# Antibody Fv candidates against a RelE/ParE family toxin

The target was a type II toxin-antitoxin system RelE/ParE family toxin from Methylocystis sp. MJC1.

Target sequence: MSDHKLRLFWSPESEADLLDIWGEGARRFSTEIADTHLRDIHAAANRLIEHPFLSRQRDELRPGVRSIVVYPTVLFCRVAVDAVEVVRVLDGRRDLPTVFSTES

Starting Fv, numbered sequentially along each chain: VH: QVQLKQSGAELMKPGASVKISCKATGYKSRRRQIEWVKQRPGHGLEWIGEIYMIFGFANYNEKFKGKATLTADTSSNTAYMQLSSLTSEDSAVYYCARFTSEREGFSDPLPLDFWGQGTSVTVSS VL: DIQLTQSPASLSASVGETVTITCRASGNIGNGLAWYQQKQGKSPQLLVYNANKLADGVPSRFSGSGSGTQYSLKINSLQPEDFGNYYCQHIGGIPPTFGGGTKLELK

This is the structural model for those sequences.
Amino acid sequence: MSDHKLRLFWSPESEADLLDIWGEGARRFSTEIADTHLRDIHAAANRLIEHPFLSRQRDELRPGVRSIVVYPTVLFCRVAVDAVEVVRVLDGRRDLPTVFSTES
Amino acid sequence: QVQLKQSGAELMKPGASVKISCKATGYKSRRRQIEWVKQRPGHGLEWIGEIYMIFGFANYNEKFKGKATLTADTSSNTAYMQLSSLTSEDSAVYYCARFTSEREGFSDPLPLDFWGQGTSVTVSS
Amino acid sequence: DIQLTQSPASLSASVGETVTITCRASGNIGNGLAWYQQKQGKSPQLLVYNANKLADGVPSRFSGSGSGTQYSLKINSLQPEDFGNYYCQHIGGIPPTFGGGTKLELK
């Protein structure tokens, strides 16, 4: 583990996930609610910079993947030596094993 | 190939604000953050902060909080940096830069391998 | 924050010589170090990443080494186009700080 603050990265897939989440939230509720949810997701990701192991281990989905809930979504990440990468942000009611298995 | 094109040189008065643009063009790929770097003559390079284009999520070097504001326009694929309350210490060349996703292992550190041409800001005394 | 100390600050050398520039980190940064070259009036260009990996298109006369807190950039058989400024950068964390630079001049 390095002696410095971890760097936060967002995978291309997680960026696409955020678009889908925002669009669904804006359609179902409002743009204000969708924007607030994205800010909550960002805030949770930033907490992982300082406290990466607040996230829960999810090796059953993919080796090395961890998660943190931002209701109704789940933020999935990996923790590296110098970084936290958000790999996916998914609705927690989805069939998560199936979603992760189709990425190959 | 990704290219970063920055707006032109600015001559500014003390106390004013300036907004610098950085437009990304090139190969179609998912977006990564745009990094901003300051270079004053004789002072080397300083990292200002980074912004994700798609939602404007920004992280700042503590030294530049309150001085720099990073924004993005996803539709034009353009990042912006606004510098406020300009002083002579803000006279510098400002670069935008990014790293390519083609080199990512998600666990590997990412170097800045695409740089804009730089934008010179001069604050008159 | 990680501070990077480059040495020397300035170096004079002749074409054909071999030079070494060093970068010391204030804390362990593993392989999270990059080297950049900047010629007068130009943007920085990546030379080395992950401490010892050459960027695409960089001549093999450049090499990086080191780990932990001590890193070096070596330039074998200097060419006229190698004169300019060199910077190290901590790339594995935040803030990704730069070293103070080394000016490489023709003797």

Every structure and outcome here was computed, and none was measured in an assay.

## 1. Heavy-chain F57L + F99W + P109R

F57 in CDR-H2 rested against target W10, L18 and H42. In CDR-H3, F99 had no stable contact and P109 grazed target D82. In simulations, the variant was predicted to bind less favorably than the working design, initially the starting Fv. It had no reliable pose, and no single mutation could be blamed.

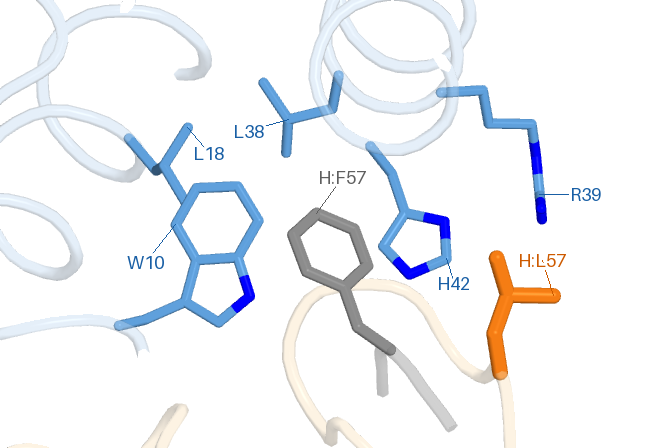
Heavy-chain F57L near target W10, L18 and H42, with the old side chain gray, the new one orange and target residues blue. Throughout, dashed lines are the polar contacts of just the one model drawn; a bond that most other predictions lack is treated as absent in the text.

## 2. Heavy-chain R30T + F106I + light-chain G93E

R30 in CDR-H1 touched target P12, F106 in CDR-H3 lay against target R78 and E85, and G93 in CDR-L3 brushed target H4, K5, R7 and D82. With these mutations, the binder was predicted to grip worse. Its placement was uncertain, leaving the cause unresolved.

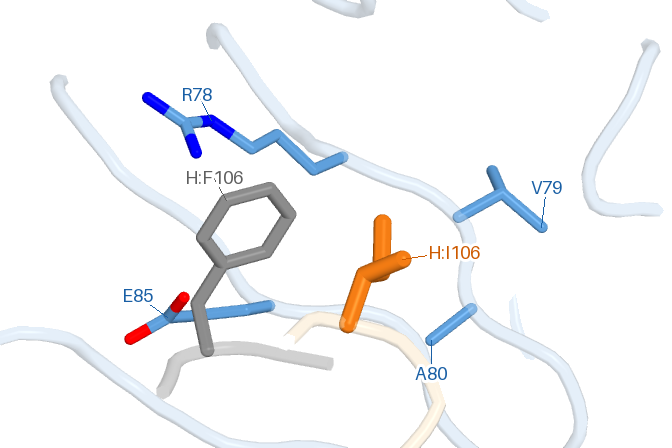
Heavy-chain F106I, laid onto the earlier pose, near target R78 and E85.

## 3. Light-chain P96R

P96 in CDR-L3 lightly touched target R7. When P96R was introduced, predicted binding declined. No dependable pose emerged, but a long cation beside target R7 could plausibly repel it.

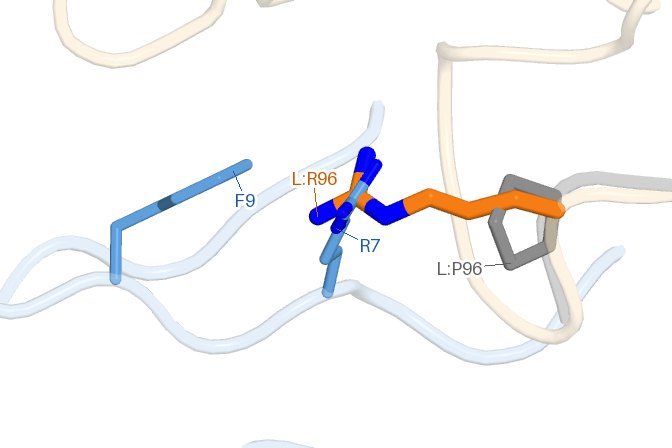
Light-chain P96R, laid onto the earlier pose, near target R7 and F9.

## 4. Heavy-chain R31E

R31 in CDR-H1 had no lasting target contact. Introducing R31E gave a decline in modelled binding. The pose was unreliable and no lost contact explained the result, though an acid may be unwelcome near target E15.

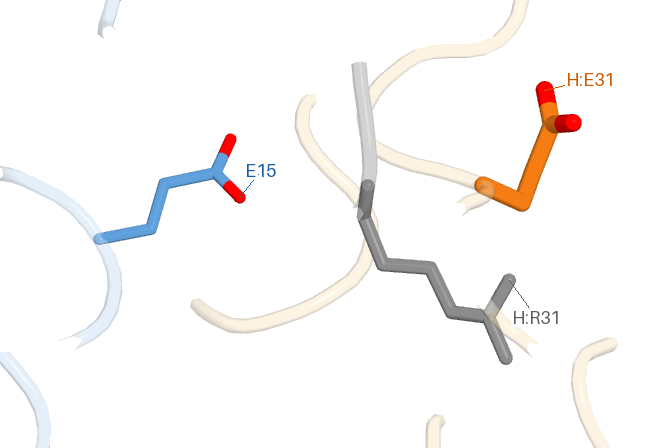
Heavy-chain R31E near target E15.

## 5. Heavy-chain R30Y + I54F + F106Q

R30 touched target P12, I54 in CDR-H2 met target L19, and F106 covered target R78 and E85. The variant showed essentially unchanged predicted binding and was not kept.

The pose shifted. F54 reached target L19, W22 and L38, while Y30 made no stable contact and Q106 only skimmed target E85. Heavy-chain Y52 moved its hydrogen bond from the target's W10 backbone to that of L8. Gains and losses may have cancelled.

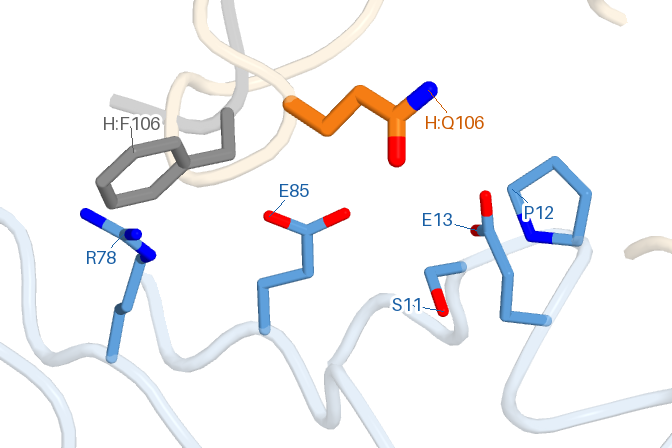
Heavy-chain F106Q near target R78 and E85.

## 6. Light-chain I94Q

I94 in CDR-L3 lay against target K5 and R7 and shared a backbone hydrogen bond with K5. Grafting I94Q onto the working design improved its predicted grip, and the mutation was carried forward.

Q94 only brushed target K5 through L8 and I49, so the contacts did not explain the gain. A polar side chain may better suit this charged neighborhood.

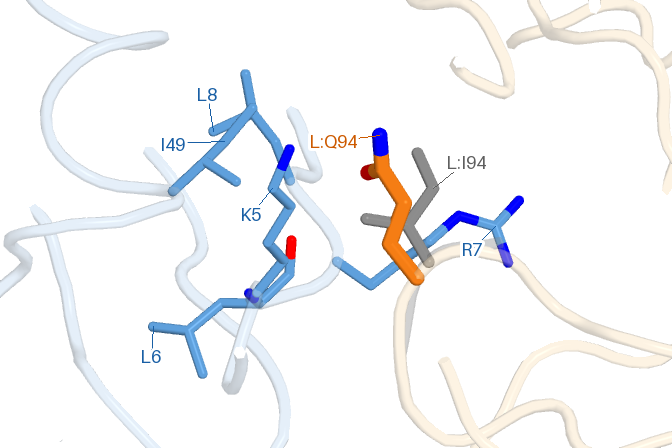
Light-chain I94Q near target K5, R7 and I49.

## 7. Light-chain G92F

G92 in CDR-L3 grazed target D82. In simulations, the G92F variant was predicted to bind about as favorably as the working design, and it was set aside. F92 settled against target H4, V81 and D82, and heavy-chain E62 gained a salt bridge to target K5. Extra contact did not bring a predicted benefit.

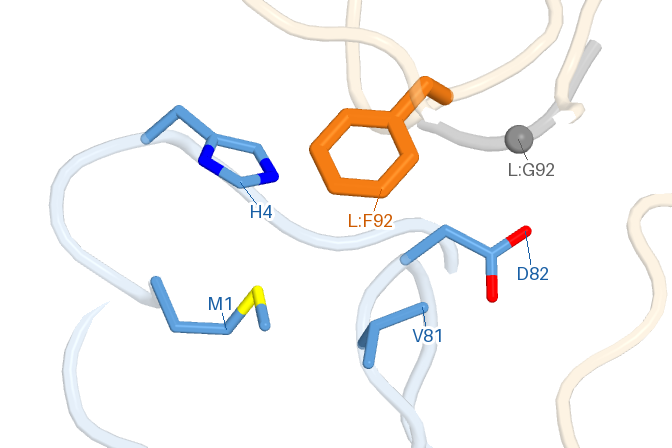
Light-chain G92F near target H4, V81 and D82.

## 8. Heavy-chain E50K

E50 in CDR-H2 formed a salt bridge with target R7. With E50K, the binder was predicted to grip far worse. No credible pose remained, probably because the charge reversal turned attraction into repulsion.

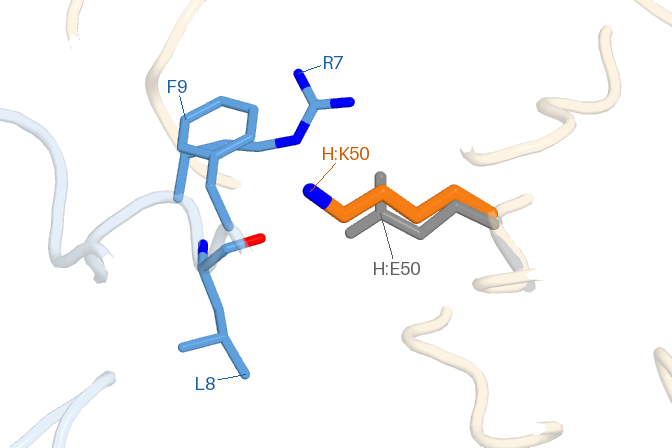
Heavy-chain E50K, laid onto the earlier pose, near target R7, L8 and F9.

## 9. Heavy-chain E35W + F57Q + light-chain G93Q

E35 in CDR-H1 also paired with target R7. F57 nestled among target W10, L18, L38 and H42, and G93 skimmed target K5, R7 and D82. When these mutations were introduced, predicted binding fell steeply.

The complex could not be placed reliably. Removing a salt bridge and putting a polar group into a largely hydrophobic patch could both have contributed, but neither was isolated.

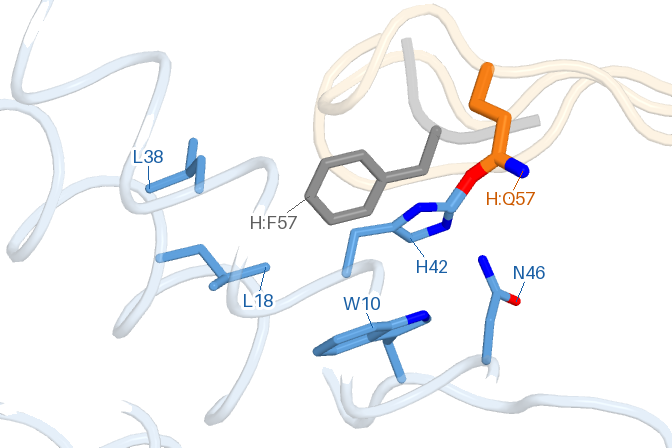
Heavy-chain F57Q near target W10, L18, L38 and H42.

## 10. Heavy-chain F106E

F106 now spread over target R78 through A80 and A83 through E85. Introducing F106E lowered modelled binding. E106 held no lasting contact, although light-chain H90 gained a hydrogen bond to target D82. A carboxylate probably suited neither the nonpolar V79 and A80 of the target nor its acidic E85.

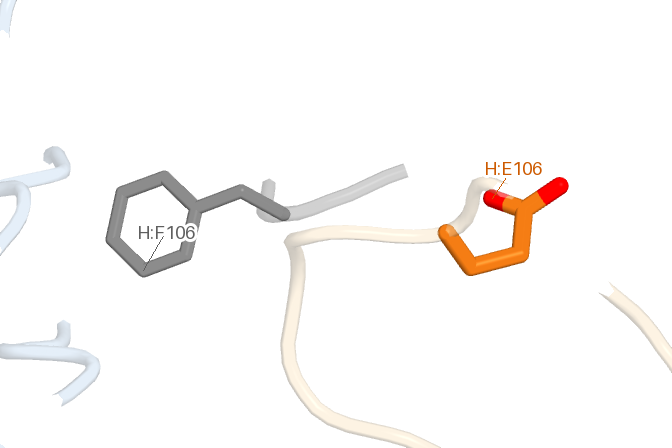
Heavy-chain F106E, with the old binder laid onto the new pose and no target residue close enough to draw.

## 11. Heavy-chain F55W

F55 in CDR-H2 sat among the target's helical L18, L19, W22 and L38. The F55W variant showed sharply reduced predicted binding. It had no trustworthy pose. Tryptophan is also aromatic, so its greater bulk was the likely problem.

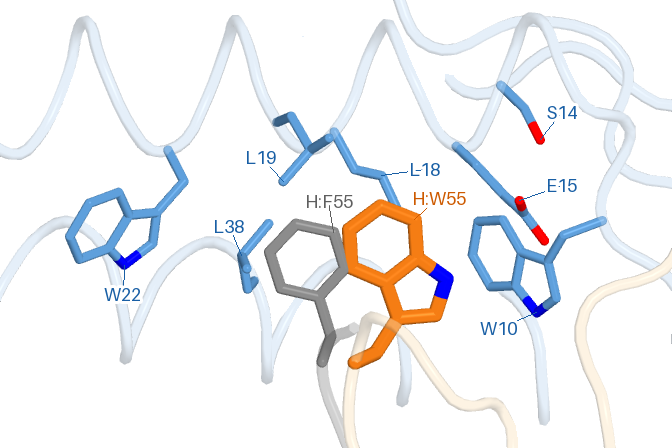
Heavy-chain F55W near target L18, L19, W22 and L38.

## 12. Heavy-chain K28R + F106I + light-chain G32S

K28 in CDR-H1 and G32 in CDR-L1 had no stable contacts, while F106 covered the target from R78 to A80 and A83 to E85. Grafting on these mutations improved the predicted grip, and all three entered the working design.

R28 stayed out of contact and I106 only grazed target R78 and E85. Light-chain S32, H90 and the G93 backbone hydrogen-bonded to target D82, and the light-chain I91 backbone bonded to target R7. This polar network may explain the gain, though no mutation could be credited alone.

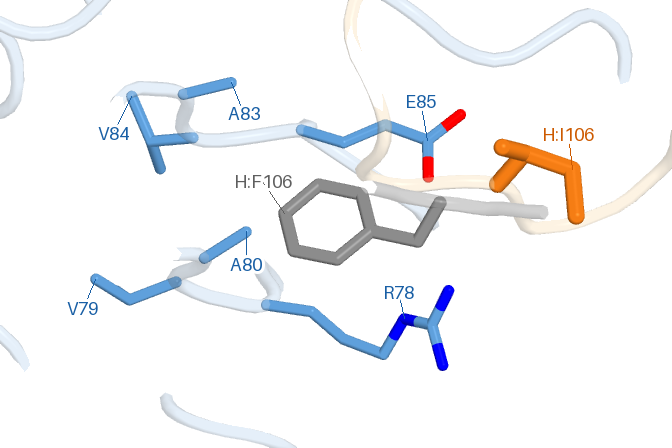
Heavy-chain F106I near target R78, A80 and E85.

## 13. Light-chain I29Y

I29 in CDR-L1 lightly touched target D82. In simulations, the I29Y variant was predicted to bind less favorably than the working design. Y29 reached target H4, but light-chain H90 lost its bond to target D82 and light-chain Q94 left target I49. The ring may have displaced neighboring CDR-L3.

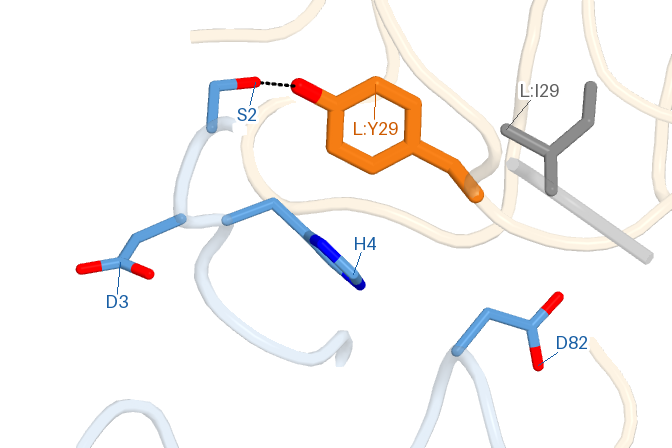
Light-chain I29Y near target H4 and D82.

## 14. Heavy-chain R32N + E50Y + Y52N

R32 in CDR-H1 brushed target E15, and E50 paired with target R7. Y52 in CDR-H2 leaned on target W10 and hydrogen-bonded to its backbone. With these mutations, the binder was predicted to grip worse.

N32 and N52 hydrogen-bonded to target E15, and Y50 to the target's L8 backbone. These bonds apparently did not make up for the salt bridge and aromatic contact, though the mutations' effects were inseparable.

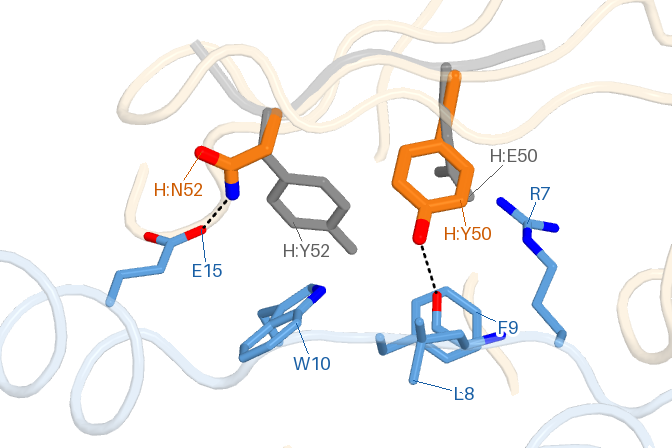
Heavy-chain Y52N + E50Y near target R7, L8, W10 and E15.

## 15. Heavy-chain F57Y

F57 rested against target W10, L18 and H42. When F57Y was introduced, predicted binding declined. The pose shifted and Y57 retained only target H42. Heavy-chain Y52 lost its bond to the target's W10 backbone, and heavy-chain F55 left target L19. The patch seemed to accommodate the added hydroxyl poorly.

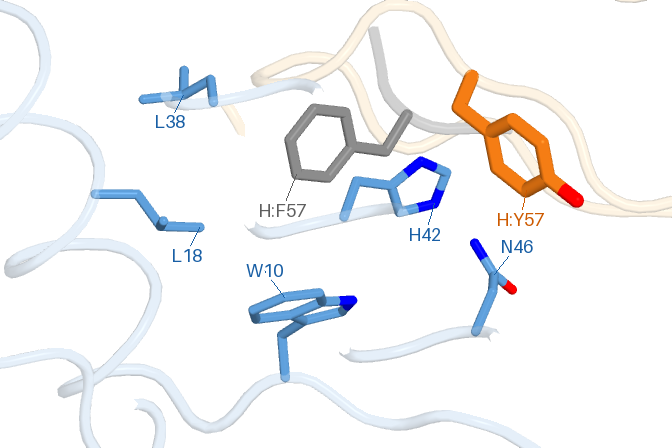
Heavy-chain F57Y near target W10, L18 and H42.

## 16. Heavy-chain F57L

The working design still had F57 against target W10, L18 and H42. Introducing F57L alone gave a large drop in modelled binding. L57 also kept only target H42, and the same heavy-chain Y52 and F55 contacts disappeared. Hydrophobicity alone seemed insufficient, with the flat phenyl ring probably needed to seat CDR-H2.

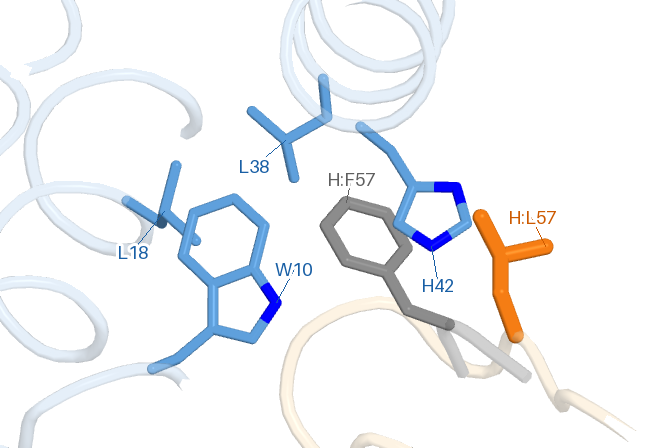
Heavy-chain F57L near target W10, L18, L38 and H42.

## 17. Light-chain I29F

I29 made only glancing contact with target D82. The I29F variant showed reduced predicted binding. F29 skimmed target H4 and D82, while light-chain H90 and G93 lost their bonds to D82 and heavy-chain I54 left target L19. As with tyrosine, aromatic bulk appeared to disturb the network around target D82.

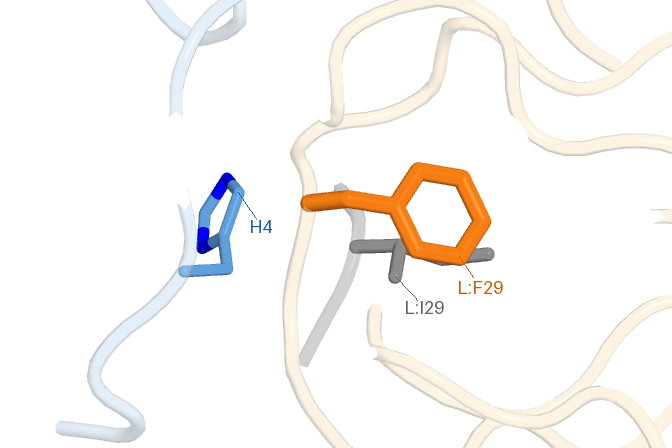
Light-chain I29F near target H4, with the old binder laid onto the new pose.

## 18. Heavy-chain R31I

R31 by now lay against target P12 and E15. Grafting R31I onto the working design improved its predicted grip, and the mutation was kept.

I31 made no stable contact, but neighboring heavy-chain R32 settled against target P12 and hydrogen-bonded to the target's W10 and S11 backbone. Removing one arginine may have freed the other. Glutamate at position 31 had not helped, perhaps because of its charge.

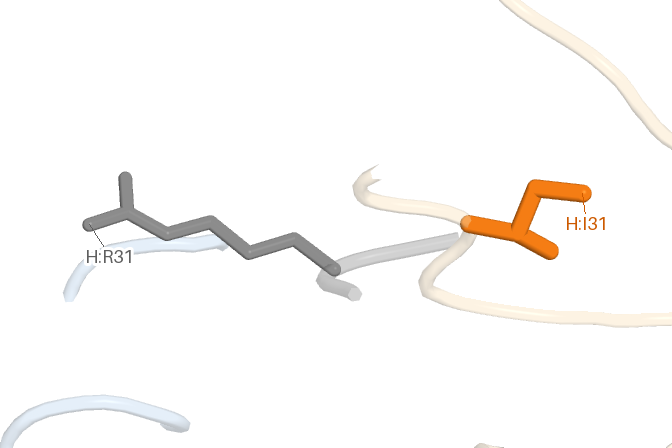
Heavy-chain R31I, with the old binder laid onto the new pose and no target residue close enough to draw.

## The final design

Candidate 18 was the best overall, with a confidently modelled interface and far better predicted binding than the start. It carried heavy-chain K28R + R31I + F106I and light-chain G32S + I94Q.

Final sequence: VH: QVQLKQSGAELMKPGASVKISCKATGYRSRIRQIEWVKQRPGHGLEWIGEIYMIFGFANYNEKFKGKATLTADTSSNTAYMQLSSLTSEDSAVYYCARFTSEREGISDPLPLDFWGQGTSVTVSS VL: DIQLTQSPASLSASVGETVTITCRASGNIGNSLAWYQQKQGKSPQLLVYNANKLADGVPSRFSGSGSGTQYSLKINSLQPEDFGNYYCQHIGGQPPTFGGGTKLELK

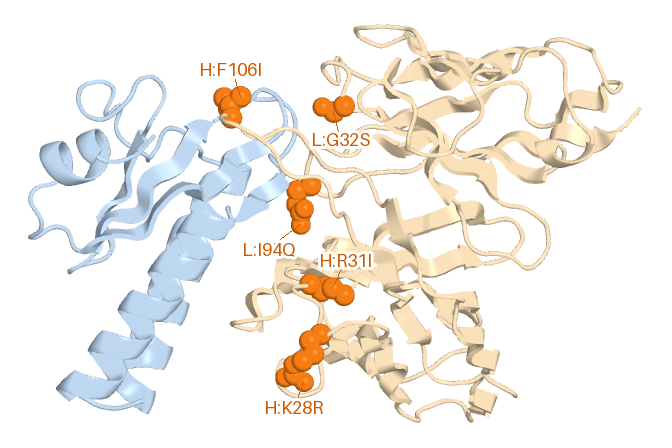
The final complex, with the target pale blue, the binder pale orange and side chains that differ from the start as orange spheres.

## What the predictions favor

The predictions favor a closely fitted hydrophobic CDR-H2 against target W10, L18, L19, W22, L38 and H42. Heavy-chain F55 and F57 were best left as phenylalanine, alongside Y52 and I54. Target R7 calls for acidic partners, supplied by heavy-chain E35 and E50.

In the final model, heavy-chain R32 bonded to the target's W10 and S11 backbone and formed a salt bridge with target E15, with a neutral isoleucine beside it at position 31. Heavy-chain I106 offered a nonpolar surface to target R78 and A80. Target D82 took hydrogen bonds from light-chain H90 and the G93 backbone, while light-chain Q94 met target K5 and I49.

The predictions argue against positive charge near target R7 (heavy-chain 50, light-chain 96), acids at heavy-chain 31 or 106, tryptophan at heavy-chain 55, tyrosine or leucine at heavy-chain 57, and aromatic rings at light-chain 29.